# Designing a nanobody against toxin Y4kP

A tryptophan on a β-strand stands out in the mostly helical site considered here on the bacterial toxin Y4kP.

Target sequence: MKIIWAESARQDLRTIEAYILEGNPIAAYDTIINIINKVETLLSANPAIGRAGRVMGTRELVINRTPYIVLYGVSDNNINVLRVIHEARKWPDKL

Starting nanobody: DVQLQASGGGSVQAGGSLRLSCVASQNISSLNIAGWYRQVPGSQRERVALINFGFTLLAGSVEGRFTISRDNAKNSIYLQMNNLKPEDSAVYYCRASRSHDYWGQGTQVTVSS

Computed backbone of the complex, before any changes:
Amino acid sequence: MKIIWAESARQDLRTIEAYILEGNPIAAYDTIINIINKVETLLSANPAIGRAGRVMGTRELVINRTPYIVLYGVSDNNINVLRVIHEARKWPDKL
Amino acid sequence: DVQLQASGGGSVQAGGSLRLSCVASQNISSLNIAGWYRQVPGSQRERVALINFGFTLLAGSVEGRFTISRDNAKNSIYLQMNNLKPEDSAVYYCRASRSHDYWGQGTQVTVSS
């Protein structure tokens, strides 16, 4: 299956990076790299690894050792990465 | 130990294009993530672009104008910069990361109005 990152997820990564840069510039770049690598590795190995998502039709992948959760969907041939959300933040009502 | 050689900088008029190259001393297919950063004197380095095998991420300020790519056969990472603006003027650095961070020496890009 192919992993496709939606523009919303790409923008979430940029926002996370900007937020962390305020507090710890070194950690910001490493955190983004860790999220990308874990999503690619875990979802390519097992698209069903995440839990059923709070938004209907989605799944949630918890990124261990970070406060981030990846919201994704699985279609016939693709894994669609939709959002990257801090666990303490307000969840989107819909996609 | 990986060494990176950045090149392709220069002076160009606004609206012009440049292609930066970063040649690695070792086979880059084993690198997890590579990227380009830029820095204006007195400022923090800004991430411009990242690439791994299936994913690219551009800074919002360059989205639609810049493209990052890699050529494993040439051990090279490229930044194609189109529709350049004066605010793109900076020293550009390539980065490669695996267990350690490796940085290229900078290449100057100057965009005149």

All structures and outcomes here are computed from models of the interface, not measured. Numbering is sequential along each chain, without an antibody scheme, and residues belong to the nanobody unless marked as the target's. Each design is compared with the working design, the best so far.

## Design 1: L57N/A59H

Problem: How does CDR2 respond to the polar pair L57N/A59H?

Solution: The design ranks far worse, with no reliable binding pose. L57 originally rests against target R10, L13 and R14, while A59 only grazes target R14, so losing leucine's nonpolar surface is a plausible cause.

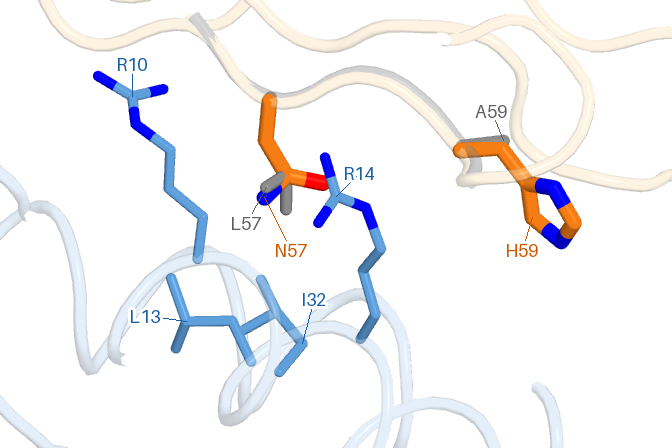
L57N/A59H is overlaid on the earlier pose, with old side chains gray, new ones orange, and target R10, L13, R14 and I32 blue. In every panel, a dashed line is a polar contact in that particular model; a bond that most other predictions lack is treated as absent in the text.

## Design 2: L58K/R95K

Problem: What do the lysines of L58K/R95K do in CDR2 and CDR3?

Solution: They are predicted to be strongly deleterious, leaving the pose uncertain. Beforehand, L58 makes a backbone hydrogen bond to target R14, and R95 a salt bridge with target D30. Lysine keeps arginine's charge but may lack its reach.

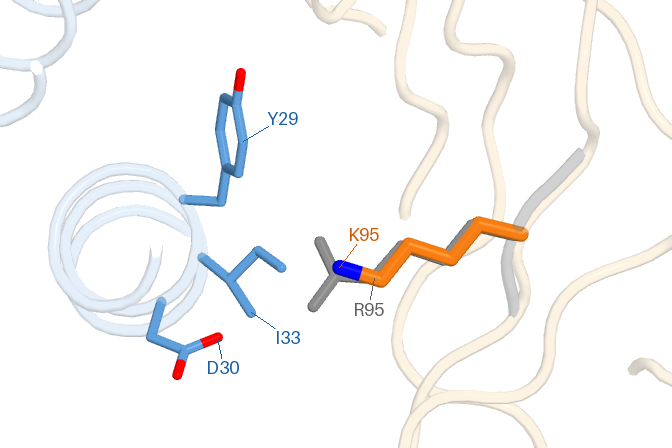
R95K is overlaid on the earlier pose beside target Y29, D30 and I33.

## Design 3: N52G/F55Y/L57K

Problem: How does N52G/F55Y/L57K fare in CDR2?

Solution: It ranks far worse and cannot be placed reliably. F55 originally lies against target W5, R10 and I36, while N52 makes only slight contact. Lysine at 57 may be repelled by target R10 and R14.

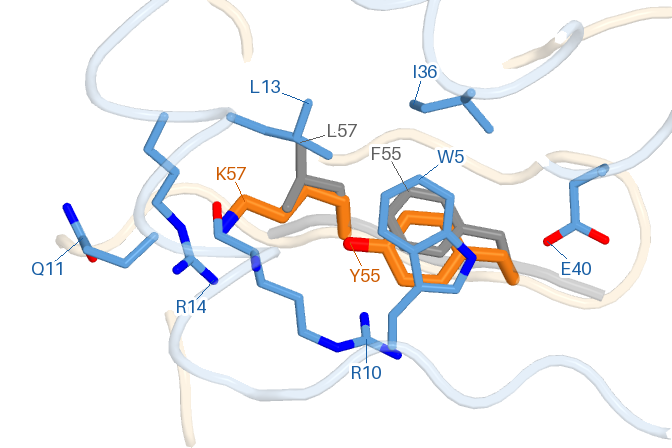
F55Y/L57K is overlaid on the earlier pose near target W5, R10, L13 and R14.

## Design 4: L57I/A59L

Problem: What follows from the aliphatic pair L57I/A59L?

Solution: The effect is predicted to be neutral. I57 retains contact with target L13 and R14 but leaves target R10, and L59 finds no steady partner. New hydrogen bonds to target N37 and E40 may offset losses elsewhere.

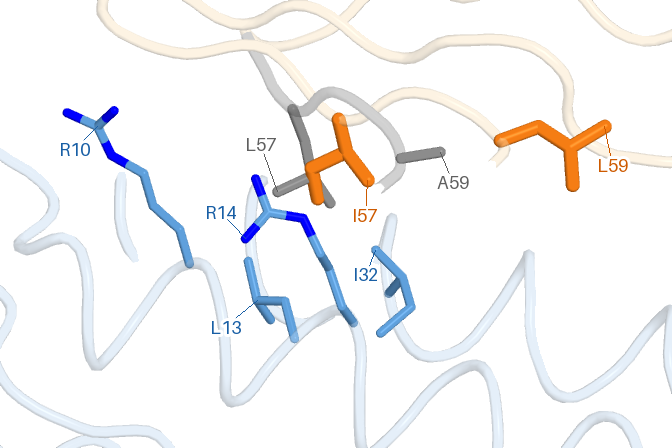
L57I/A59L appears with target R10, L13, R14 and I32.

## Design 5: I33Y/T56W/R95M

Problem: What happens when I33Y/T56W/R95M alters all three CDRs?

Solution: The design ranks worse, and its pose is unresolved. Methionine cannot keep R95's salt bridge with target D30. Bulky rings might also disturb I33's contact with target I33, or T56's backbone hydrogen bond to target R10.

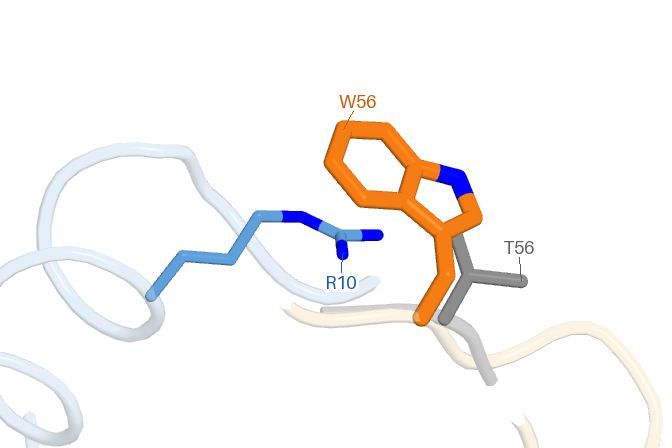
T56W is shown beside target R10.

## Design 6: L57H/L58I

Problem: Does L57H/L58I help or hurt CDR2?

Solution: It is predicted to be strongly deleterious, yielding no dependable pose. Histidine may be a poor replacement for leucine against target L13, though isoleucine could also disturb position 58's backbone bond to target R14.

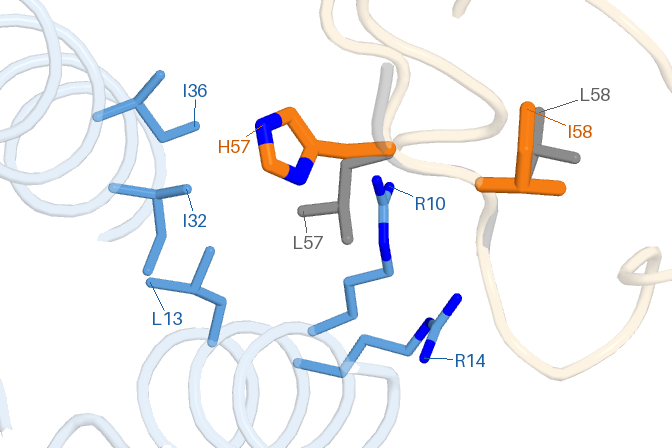
L57H/L58I is overlaid on the earlier pose near target R10, L13 and R14.

## Design 7: G54S/S97Y

Problem: What comes of enlarging small CDR2 and CDR3 residues with G54S/S97Y?

Solution: This ranks better and becomes the working design. Neither position had a steady partner, but S54 now hydrogen-bonds to target E40 and Y97 leans on target I33 and N37. These gains, with new hydrogen bonds from N32 and N52, appear to outweigh contacts lost by T56 and L57.

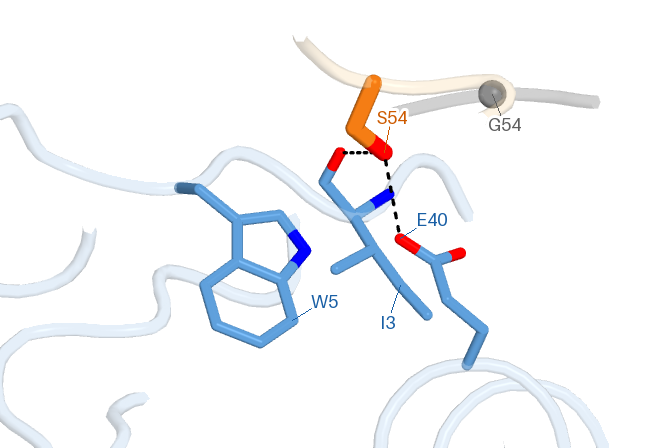
G54S appears with target I3, W5 and E40.

## Design 8: N32F/L50R

Problem: How does N32F/L50R fare, with a ring in CDR1 and a charge in CDR2?

Solution: It ranks far worse, without a trustworthy pose. Phenylalanine cannot reproduce N32's hydrogen bond to target N37. L50 brushes target I32 and I36, a greasy patch where arginine's charge is probably costly.

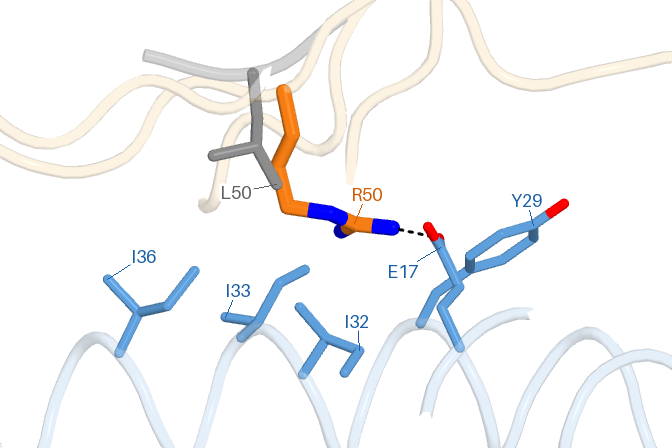
L50R is shown with target E17, Y29, I32, I33 and I36.

## Design 9: F53K/F55L

Problem: What happens when F53K/F55L removes two rings from CDR2?

Solution: The pair is predicted to be beneficial and is carried forward. F53 had no steady contact, whereas K53 lies against the oppositely charged target E40. L55 keeps target W5, R10 and I36 while releasing target L13. Nearby, S54 gains contact with target I3 and a hydrogen bond to target W5, though N52 loses its bond to target E40.

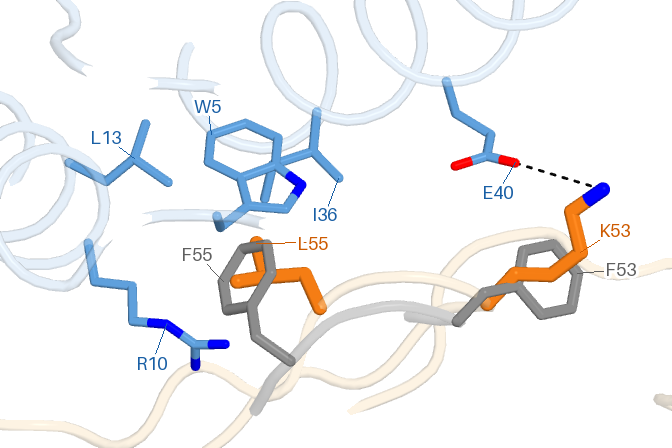
F53K/F55L appears with target W5, R10, L13, I36 and E40.

## Design 10: N32K/N52S/L55I

Problem: How does N32K/N52S/L55I affect CDR1 and CDR2?

Solution: It ranks better, giving a new working design. S52 hydrogen-bonds to target E40, which N52 only brushed, and S54 adds a backbone bond there. I55 keeps leucine's partners, L50 settles against target I36, and K32 merely grazes the target. A closer fit around the glutamate may explain the gain, but no substitution is isolated.

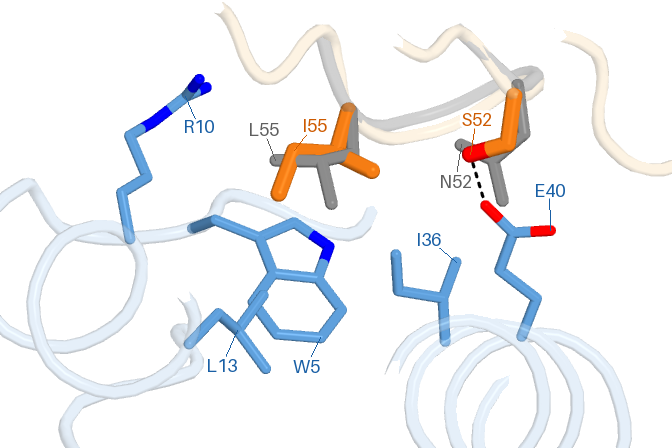
N52S/L55I is shown with target W5, R10, I36 and E40.

## Design 11: S54T/I55N

Problem: What do the neighbouring substitutions S54T/I55N do?

Solution: They are predicted to be deleterious. T54 preserves serine's contacts. N55 hydrogen-bonds to target R10 and stays against target W5, but both it and L50 lose target I36. That suggests position 55 needs nonpolar surface more than a hydrogen bond.

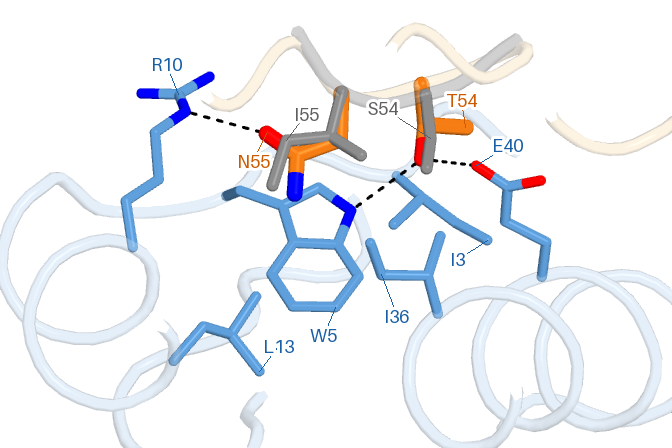
S54T/I55N appears with target I3, W5, R10, I36 and E40.

## Design 12: A34M/L57F/R98G

Problem: Where does A34M/L57F/R98G rank, with a substitution in each CDR?

Solution: It ranks about level and is not kept. Positions 34 and 98 have no steady contact before or after. F57 trades target R10 for target I32, while framework residues Q44, R45 and R47 shed some contacts.

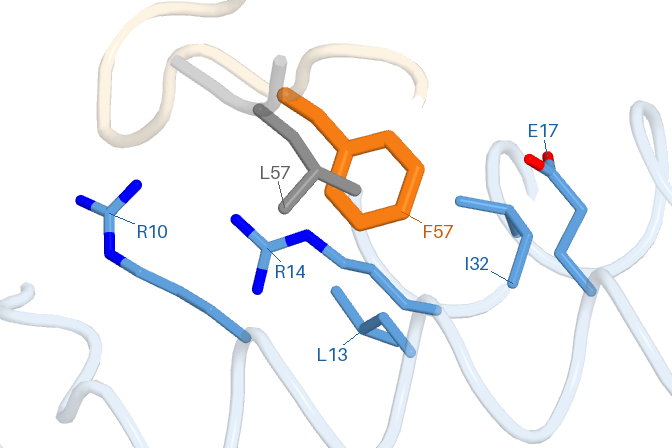
L57F is shown with target R10, L13, R14, E17 and I32.

## Design 13: K32T/L50M/K53R

Problem: What is the effect of K32T/L50M/K53R?

Solution: It is predicted to be neutral. T32 loses lysine's faint contacts, and M50 covers target I36 as leucine does. R53 adds hydrogen bonds to target S44 and the backbone of target E40, perhaps only replacing bonds to water.

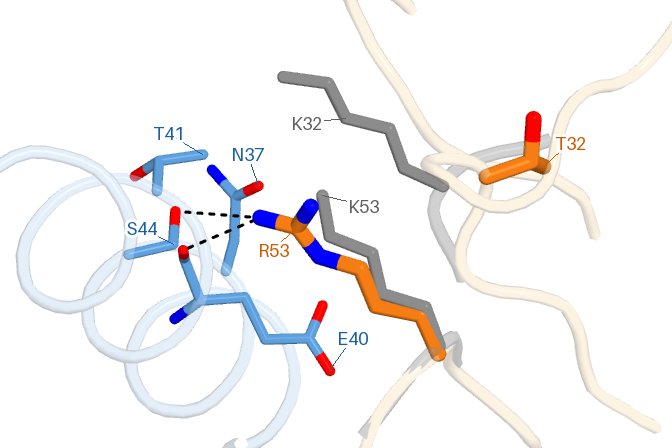
K32T/K53R appears with target N37, E40, T41 and S44.

## Design 14: I33V/T56V

Problem: How do the valines of I33V/T56V fare?

Solution: The ranking hardly moves. V33 keeps target I33 but no longer reaches target I36 or N37. V56 retains the hydrogen bond to target R10, which uses the backbone and needs no hydroxyl.

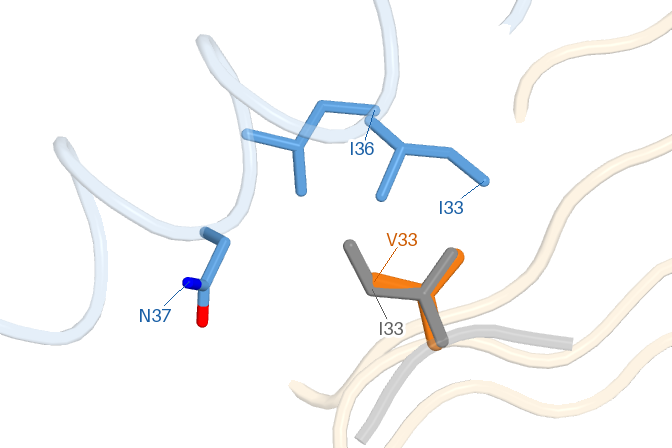
I33V is shown with target I33, I36 and N37.

## Design 15: I55F/R95F

Problem: What do the aromatic rings of I55F/R95F bring?

Solution: The design ranks worse. F55 adds contact with target L13, but L50 loses target I36 and R47 loses target Y29. F95 still touches target I33 yet forfeits the salt bridge with target D30, a likely cost.

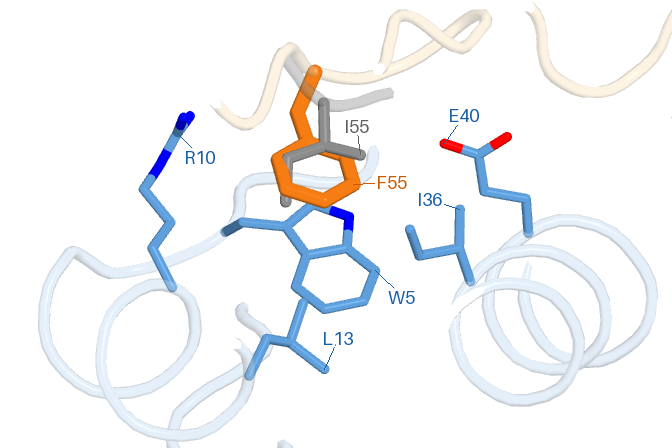
I55F appears with target W5, R10, L13, I36 and E40.

## Design 16: A34M/L57F

Problem: How does A34M/L57F behave with R98 left in place?

Solution: It is predicted to be neutral, suggesting R98G matters little. M34 has no steady partner, and F57 keeps target L13 and R14 but not target R10. K32 gains a hydrogen bond to target T41, while framework contacts again drop away.

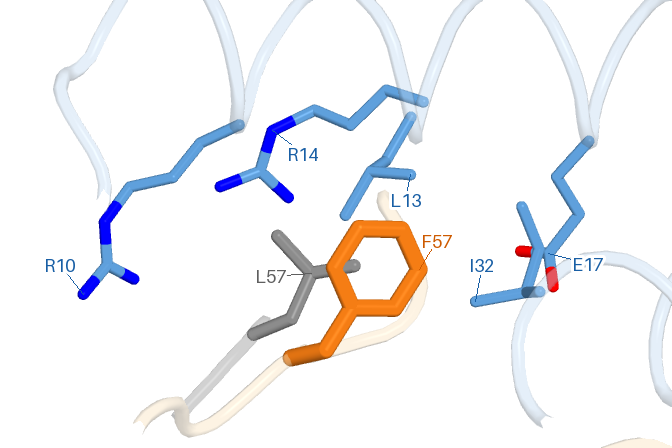
L57F is shown near target R10, L13, R14, E17 and I32.

## What the target wants

Design 10 is the best overall and ranks far better than the start, carrying N32K/N52S/F53K/G54S/F55I/S97Y.

Final sequence: DVQLQASGGGSVQAGGSLRLSCVASQNISSLKIAGWYRQVPGSQRERVALISKSITLLAGSVEGRFTISRDNAKNSIYLQMNNLKPEDSAVYYCRAYRSHDYWGQGTQVTVSS

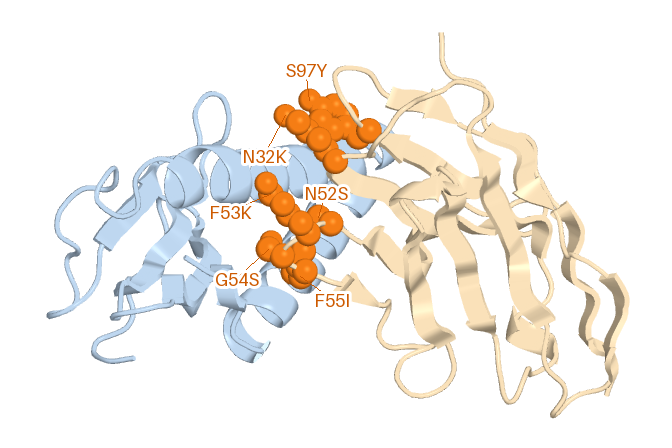
The final complex shows the target in pale blue and the nanobody in pale orange, with substituted side chains as orange spheres.

The predictions favor a CDR2 with small hydroxyl residues at 52 and 54 and a positive residue at 53, gathered around target E40. They favor leucine or isoleucine at 55 against target W5 and I36, and nonpolar side chains at 50 and 57. In CDR3, they favor arginine at 95 for target D30 and tyrosine at 97 against target I33. Backbone bonds from 56 and 58 to target R10 and R14, and framework salt bridges from R47 and E63 to target E17 and R14, also support the modelled interface.

The predictions argue against polar residues at 55 or 57, a charge at 50, and replacing R95. Because the substitutions come in groups, each single-position preference remains an inference.